# Varying an antibody Fv against a response regulatory domain

The target is a response regulatory domain-containing protein from Bacteroidota.

Target sequence: MLSPLRILVAEDEDTNYLYLSALLTRFNHSVFRAVNGKEAVDFIRETDDVDLVLMDIKMPVLNGYDALKLIKKLKPYLPVVAQTAYALSDDEQNIRAAGFDGYIAKPIMKNQLVNIIDSIHKH

Starting Fv (heavy chain H: and light chain L:, each numbered sequentially; target residues carry no prefix): VH: QVQLKESGPGLVAPSQSLSITCTVSGFSLTDYQVHWVRQPPGKGLEWLGVIFGSGMKYYNSALMSRLSINRDNSKSQVFLKLNSLQTDDTAIYYCARSRAKKRRYFDYWGQGTLVTVSA VL: DIQMTQSPASLSASVGETVTITCRASENVRNSVAWYQHKQGKSPQLLVYNADNLAEGVPSRFSGSGSGTQFSLKINSLQPEDFGSYYCQHYFSETLTFGGGTKLEIK

Computed backbone of the complex, before any changes:
């Protein structure tokens, strides 16, 4: 069993957050929440307790692309995985070009989440 | 010098609400996390919740329906509110700071304030 | 929430003895454990952080160890000022919990 991670979920929709949180905690990961990109950046600036960020691209106040830029300035090696509404014309190439370490299309399935975490987390 | 000081009501009746103020000096509330911890008489320490420098908040699961933490950064104050008091909410209430290497263990504590919940 | 089961609940020992207090986490908390000393009438004082790092100003007779789910605080050559209560605390998840405490009494 892989070591548990501390994961920041940047998600403004309560239902989406609750689903992700329940899924991640089933695998013994600890979950923090940011409800917008500014909260996510502020949290990463404040603490070293985060191993991975799951970042919704579309958020109020500061979107996921802008938040990624700031987070990478603060912690260049912190993995940031995009959450995308795959059918909403965001394309994989733009996500990769922005510097995300990976992406998951909504609706997020258990196997996708496990696979992306495994691919990013070295054992 | 880093200091935290709790100020509370002393005695409160059941079913009322508790309000405690933690006044801090020597650091900015936007840079540090402030936690609340209590100890009922003859019992151990119980973590109540935290407010982060970012303003994010997390609460003890058993108390979250009755508990809120807020702050006023300009006055260097953090507020604890606990609703629907019962006698077993009698405790010494502490505020404490965490930030050492951005981890949530407490390097500075207030002196504590006793709150008694009694009819 | 992650629970911390601390043992023993109380302990009597003589000056000069070595004592060990243990904590078990209900889930893997990696090294995110701290230990505190709490004397009656005073605020708690940090002894150990990150499981095995001694806090500033703490005597070297204190040491912590463990990772994952099993943790220990050891006090070598017990001194009269060491009596009081001791608590473990995890800070792995978004919520924190303390162990139930250990009251150390000098024989």
């Amino acid at each position: 069993m892989l070591s548990p991670l501390r994961i920041l979920v940047a998600e403004d929709e309560d239902t989406n957050y609750l689903y992700l949180s329940a899924l991640l905690t089933r695998f013994n990961h600890s979950v923090f929440r940011a409800v917008n990109g500014k909260e996510a950046v502020d949290f990463i600036r404040e603490t070293d307790d985060v191993d991975l960020v799951l970042m919704d691209i579309k958020m109020p106040v500061l979107n996921g692309y802008d938040a990624l830029k700031l987070i990478k300035k603060l912690k260049p090696y912190l993995p940031v995985v995009a959450q995308t509404a795959y059918a909403l014309s965001d394309d994989e190439q733009n996500i990769r070009a922005a510097g995300f370490d990976g992406y998951i299309a909504k609706p997020i399935m258990k196997n996708q989440l496990v696979n992306i975490i495994d691919s990013i987390h070295k054992h | 010098q880093v200091q935290l000081k709790e100020s509370g009501p002393g005695l409160v009746a059941p079913s009322q609400s508790l309000s405690i103020t933690c006044t801090v000096s020597g650091f900015s509330l936007t840079d540090y996390q402030v936690h609340w911890v209590r100890q009922p008489p003859g019992k151990g320490l119980e973590w109540l919740g935290v407010i982060f420098g970012s303003g994010m908040k997390y609460y003890n699961s058993a108390l979250m329906s009755r508990l809120s933490i807020n702050r006023d950064n300009s006055k260097s104050q953090v507020f604890l509110k606990l609703n629907s008091l019962q006698t077993d909410d009698t405790a010494i209430y502490y505020c404490a700071r965490s930030r050492a290497k951005k981890r949530r263990y407490f390097d500075y504590w207030g002196q504590g304030t006793l709150v008694t919940v009694s009819a | 929430d992650i629970q911390m089961t601390q043992s023993p609940a109380s302990l009597s020992a003589s000056v000069g003895e070595t004592v060990t207090i243990t904590c078990r986490a209900s889930e893997n908390v990696r090294n995110s454990v701290a230990w505190y000393q709490h004397k009656q009438g005073k605020s708690p004082q940090l002894l150990v952080y990150n499981a095995d790092n001694l806090a500033e100003g703490v005597p070297s007779r204190f040491s912590g160890s463990g990772s994952g789910t099993q943790f220990s605080l050891k006090i070598n050559s017990l001194q009269p000022e060491d009596f009081g209560s001791y608590y473990c605390q995890h800070y792995f998840s978004e919520t924190l919990t303390f162990g139930g405490g250990t009251k150390l009494e000098i024989k």

All structures and binding outcomes here are computed predictions, with no affinity measurements behind them.

## Variant 1: H:53 and H:102

The changes were G to E at position H:53 and K to P at position H:102. The backbone of H:G53, in CDR-H2, hydrogen-bonded to E46, while H:K102, in CDR-H3, only grazed the stretch from E46 to D49.

The variant came out far behind the starting design in the prediction. It could not be placed on the target with confidence. Glutamate may have been repelled by E46, or proline may have distorted the loop while removing a positive charge near an acidic patch. The paired changes cannot be separated.

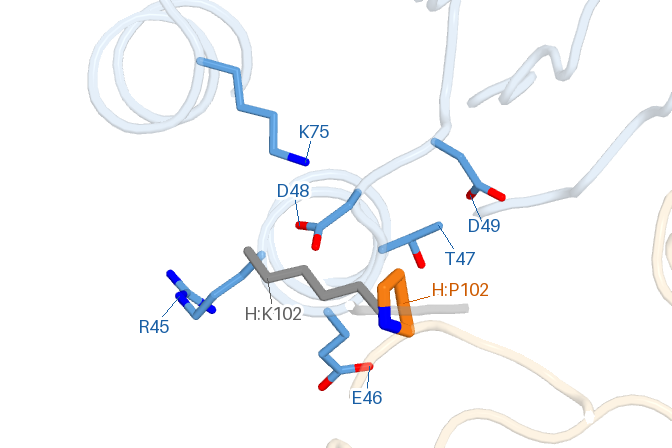
K to P at position H:102 near target R45, E46, T47, D48, D49 and K75, with the old side chain gray, the new one orange and target residues blue. Dashes in these pictures mark polar contacts in a single prediction; a bond that most other predictions lack is treated as absent in the text.

## Variant 2: H:52 and L:92

This variant combined F to V at position H:52 with F to L at position L:92. H:F52 had rested against F43 and E46 on a target helix, and L:F92, in CDR-L3, against P4, L5, R6 and S30.

The pair was computed to be strongly unfavorable, and the starting design remained the incumbent. No reliable binding mode emerged. Both replacements were hydrophobic but smaller, which suggests that at least one site needed the broad face of a ring.

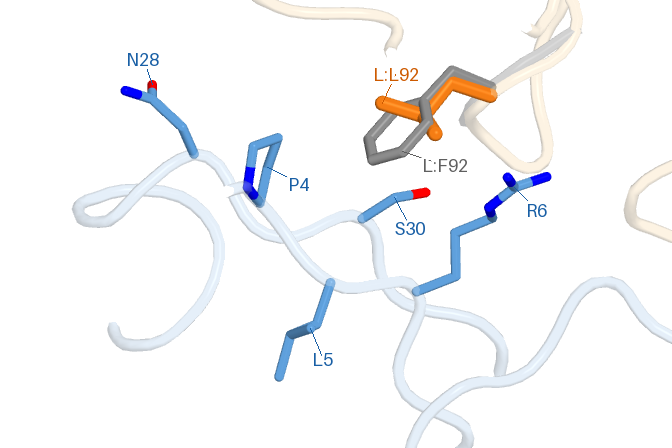
F to L at position L:92, laid onto the earlier design's pose, with target P4, L5, R6, N28 and S30.

## Variant 3: H:58 and L:92

Next came Y to D at position H:58 and F to E at position L:92. H:Y58 had packed against F32 and hydrogen-bonded to the backbone of R33, while L:F92 covered P4, L5, R6 and S30.

The prediction put this variant far behind the incumbent, and its placement on the target was again uncertain. Carboxylates are costly to bury and replace little of a ring's packing, which could have mattered at either site.

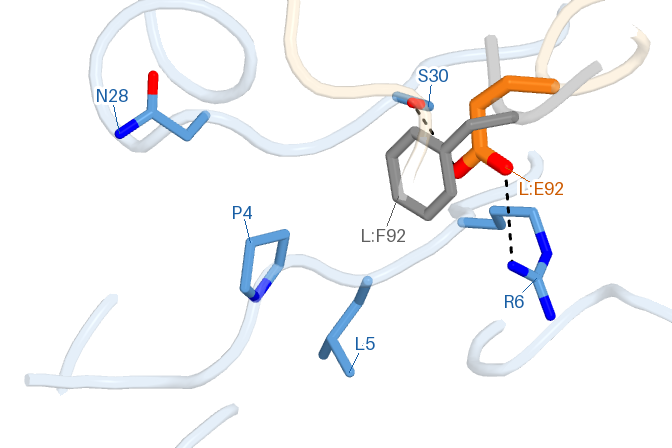
F to E at position L:92, with target P4, L5, R6, N28 and S30.

## Variant 4: L:94

The single change was E to Q at position L:94, in CDR-L3. The glutamate had packed against F32 and hydrogen-bonded to S30 through both backbone and side chain.

This variant came out ahead in the prediction and became the incumbent. L:Q94 kept the F32 contact but gave up the bonds to S30. The backbone of L:F92 now bonded to S30, and H:Y58 gained packing against F43. The benefit may have come from this resettling of the interface more than from the amide itself.

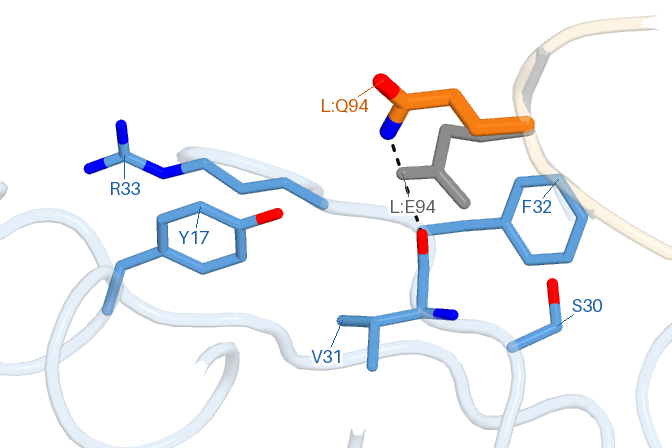
E to Q at position L:94, with target Y17, S30, V31, F32 and R33.

## Variant 5: H:53

Here the change was G to V at position H:53, where the glycine's backbone hydrogen-bonded to E46.

The prediction was essentially level, so the incumbent stayed. Valine preserved the backbone bond and added packing against E46. The site evidently had room for a small branched side chain, though the extra contact brought no clear computed benefit.

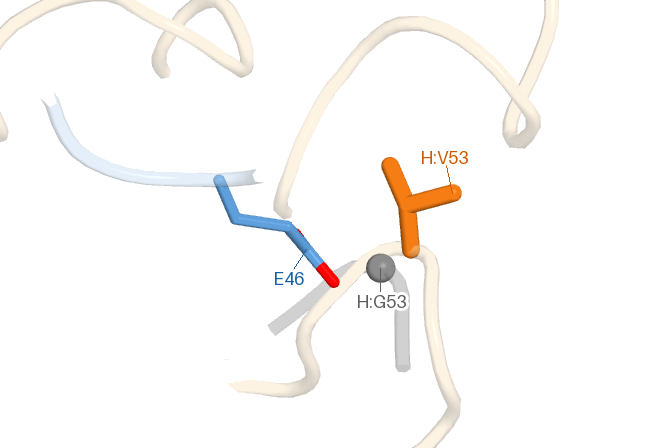
G to V at position H:53, beside target E46.

## Variant 6: L:32

The change was S to R at position L:32, in CDR-L1. The serine had made only faint contact with R6.

Arginine was computed to be unfavorable and was dropped. It placed a positive charge close to R6. Meanwhile H:R103 moved away from R6, lost its packing against D49 and gained a salt bridge with D48. Repulsion is a likely explanation, since binder arginines already crowded R6.

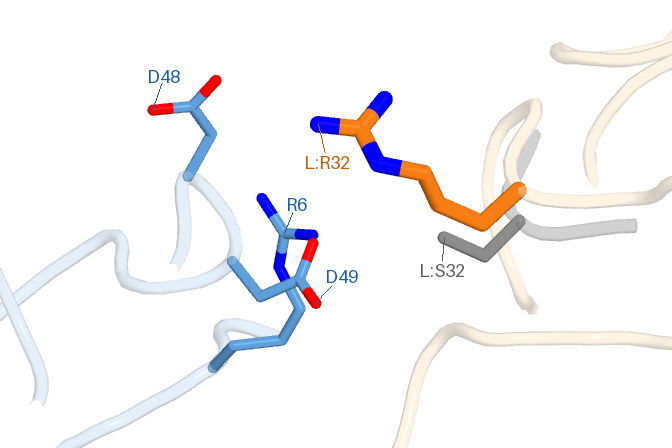
S to R at position L:32, with target R6, D48 and D49.

## Variant 7: H:58 and H:102

This variant paired Y to Q at position H:58 with K to Y at position H:102. H:Y58 had packed against F32 and F43 and bonded to the backbone of R33. H:K102 had lightly brushed E46, T47 and D48.

In the prediction, the variant came out behind the incumbent. H:Q58 scarcely reached the phenylalanines, and H:Y102 only skimmed D48. A backbone-to-backbone hydrogen bond between H:K101 and E46 disappeared, although L:S32 gained a bond to R6. Lost aromatic packing is a plausible cause, but the CDR-H3 change may also have contributed.

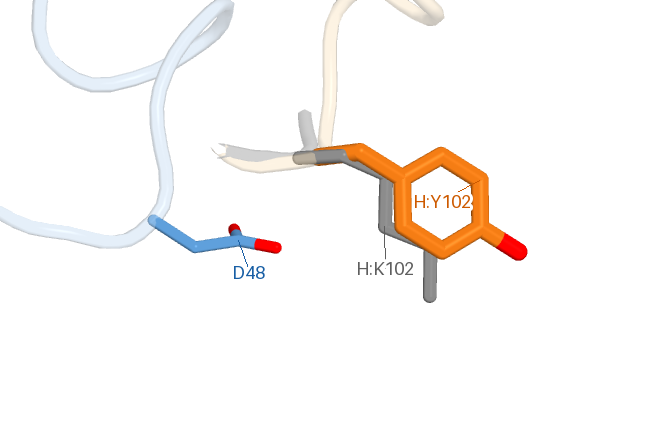
K to Y at position H:102, beside target D48.

## Variant 8: L:93

The change was S to D at position L:93, in CDR-L3, where serine lay at the margins of S30 and F32.

The variant fell far behind the incumbent in the prediction. L:D93 packed against S30, and the contacts do not explain so large a loss. One possibility is that a carboxylate pressed against the target strand shed water without finding a compensating partner.

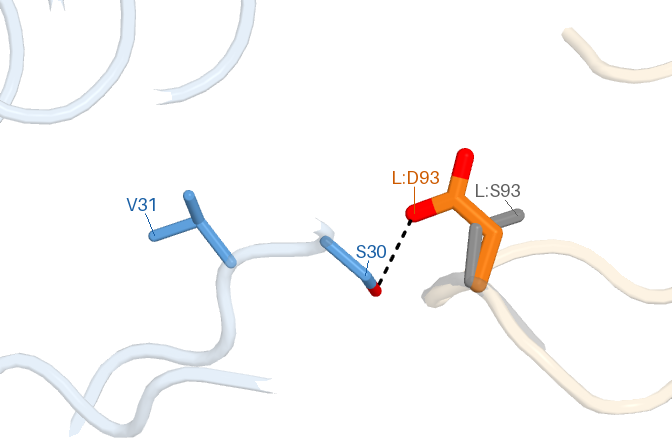
S to D at position L:93, with target S30 and V31.

## Variant 9: H:56 and L:91

The changes were M to L at position H:56 and Y to D at position L:91. H:M56, in CDR-H2, had packed against E39 and F43. L:Y91, in CDR-L3, had made only glancing contact with D49.

Together they were computed to be favorable, and both entered the new incumbent. Leucine retained the methionine's contacts. The backbones of L:D91 and L:F92 now hydrogen-bonded to R6, and L:Q94 bonded to the backbone of R33. H:R104 lost its F32 packing and its salt bridge with D49.

A closer fit of CDR-L3 along the target's strands may have outweighed those losses, and aspartate may have eased the positive charge around R6. Neither change was tested alone, so neither can take the credit.

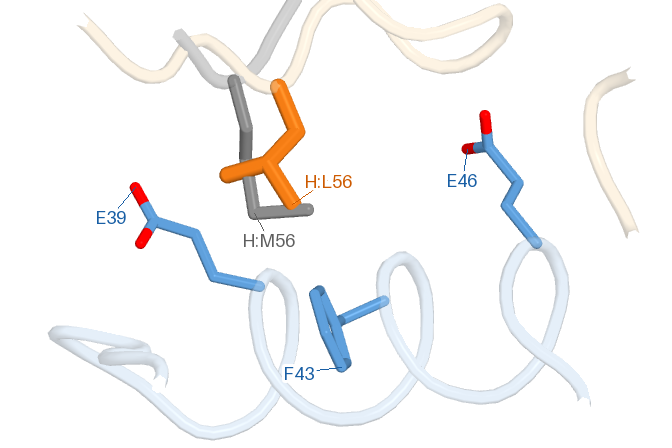
M to L at position H:56, with target E39, F43 and E46.

## Variant 10: L:94

The change was Q to E at position L:94, restoring the starting residue. Glutamine had packed against F32 and bonded to the backbone of R33.

The prediction showed no clear difference, and the incumbent kept glutamine. Glutamate made the same contacts. Elsewhere, H:Q33 gained a bond to the E46 backbone and H:K102 packed against D48, while H:R103 lost packing against D49. Glutamine's earlier advantage therefore seems to have depended on the surrounding residues.

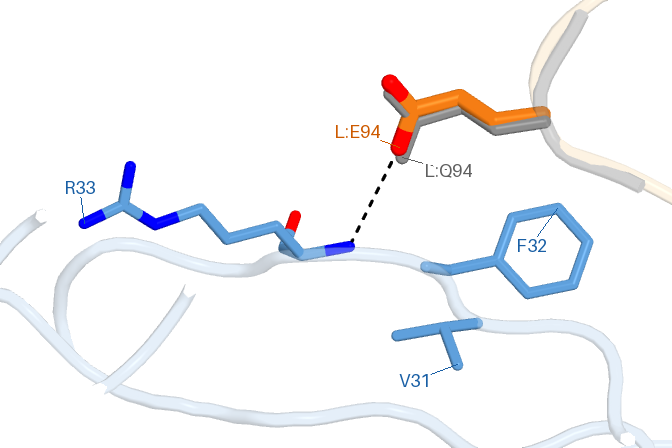
Q to E at position L:94, with target V31, F32 and R33.

## Variant 11: H:58 and H:100

This variant carried Y to F at position H:58 and A to S at position H:100. H:Y58 had bonded to the R33 backbone and packed against F43, while H:A100, in CDR-H3, hardly reached E46.

The variant came out about even with the incumbent in the prediction and was not kept. H:F58 lost the hydrogen bond but packed against both F32 and F43, and H:S100 made no lasting contact. Alongside the aspartate and glutamine variants, this suggests that the ring at H:58 mattered more than its hydroxyl.

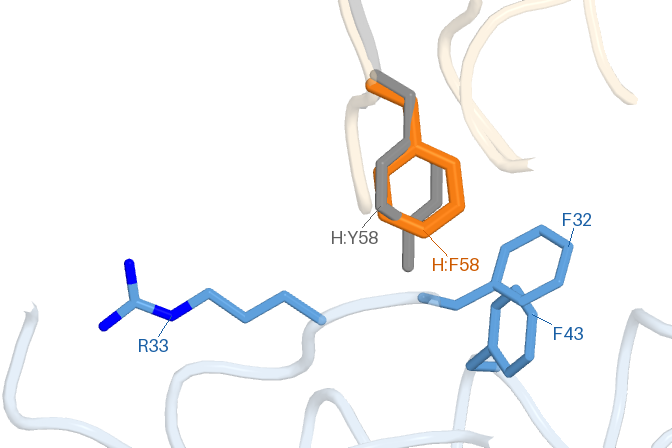
Y to F at position H:58, with target F32, R33 and F43.

## Variant 12: L:27

The change was E to D at position L:27, in CDR-L1, where glutamate just brushed target N28.

It was computed to be roughly neutral, leaving the incumbent in place. Aspartate touched target N28 just as lightly. Shortening a peripheral side chain while keeping its charge probably altered little.

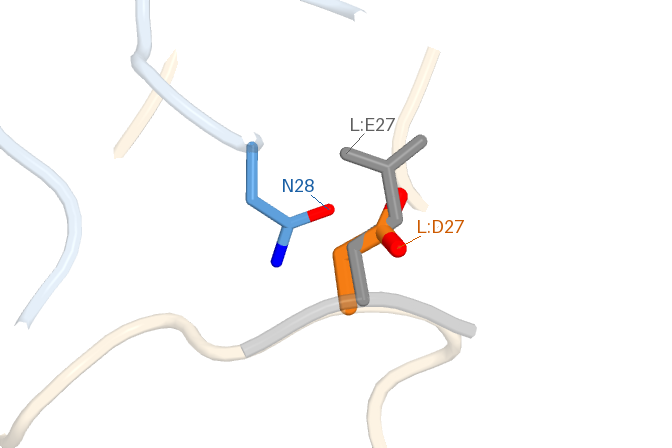
E to D at position L:27, beside target N28.

## Variant 13: H:54 and H:103

The changes were S to A at position H:54 and R to S at position H:103. H:S54 had packed against D42 and bonded to E46 through backbone and hydroxyl. H:R103 had packed against D49 and formed a salt bridge with it, while sitting close to R6.

The prediction scarcely moved, and the incumbent stood. Alanine kept the D42 packing and the backbone bond, whereas H:S103 had no steady target contact. H:K101 gained packing against R45, and H:R104 against F32. These gains, with less repulsion from R6, may have offset the lost polar interactions.

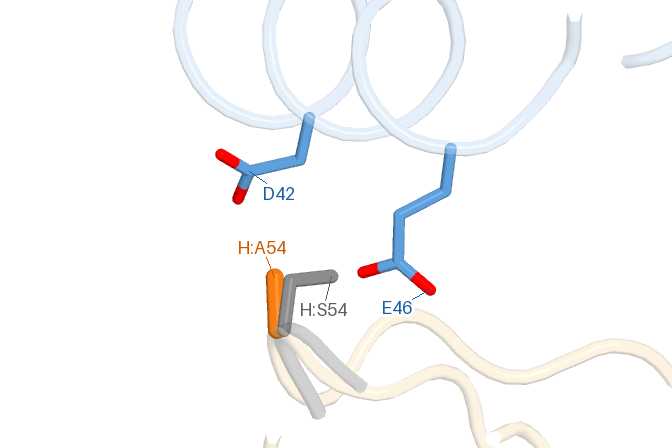
S to A at position H:54, with target D42 and E46.

## Variant 14: H:52

The change was F to R at position H:52, in CDR-H2, where the ring lay against F43 and E46.

Arginine came out behind in the prediction and was not adopted. It kept both packing contacts, formed a salt bridge with E46, and hydrogen-bonded to T47 and the E46 backbone. H:L56 gained packing against D42 and H:R103 drew away from R6, but L:Q94 lost its bond to R33. The added polar contacts may not have repaid the cost of burying a flexible, charged group where a ring had fitted.

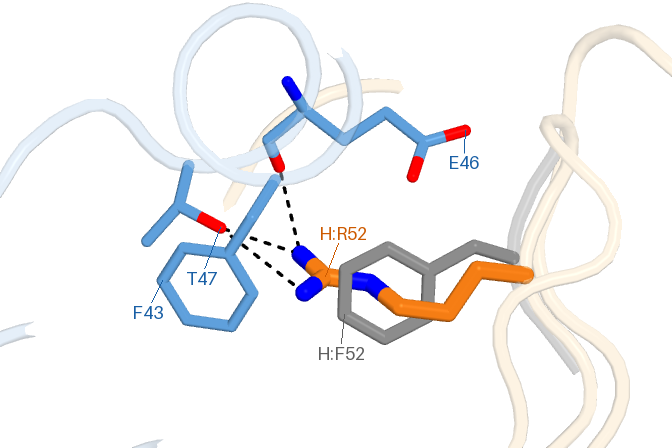
F to R at position H:52, with target F43, E46 and T47.

## The final incumbent

Variant 9 was the best design overall: VH: QVQLKESGPGLVAPSQSLSITCTVSGFSLTDYQVHWVRQPPGKGLEWLGVIFGSGLKYYNSALMSRLSINRDNSKSQVFLKLNSLQTDDTAIYYCARSRAKKRRYFDYWGQGTLVTVSA VL: DIQMTQSPASLSASVGETVTITCRASENVRNSVAWYQHKQGKSPQLLVYNADNLAEGVPSRFSGSGSGTQFSLKINSLQPEDFGSYYCQHDFSQTLTFGGGTKLEIK

It carried E to Q at position L:94, M to L at position H:56 and Y to D at position L:91. It came out far ahead of the starting design in the prediction, although its modelled interface was only moderately confident.

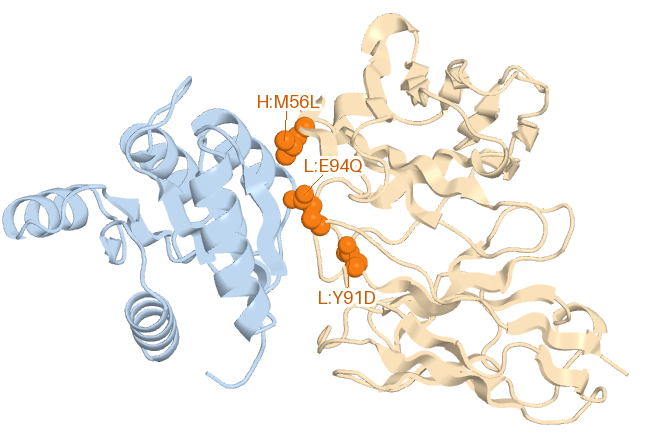
The whole final complex, with the target pale blue, the binder pale orange and side chains that differ from the start as orange spheres.

## What the predictions favor

On the target's helix, the predictions favor phenylalanine at H:52 against F43 and E46, a hydrophobic residue at H:56, and an aromatic ring at H:58 near F32 and F43. Small residues at H:53 and H:54 suit the backbone bonds to E46.

Along the strands, they favor keeping L:F92 over P4, R6 and S30, with the backbones of L:D91 and L:F92 bonded to R6. Either glutamine or glutamate at L:94 can reach F32 and R33. L:R30 pairs with D51 but was never varied, while the salt bridge from H:R103 to D49 appears dispensable.

The predictions argue against extra positive charge beside R6 at L:32, aspartate at L:93, and replacing the rings at H:52, H:58 or L:92 with smaller or polar side chains, although the evidence at H:58 and L:92 comes only from paired changes.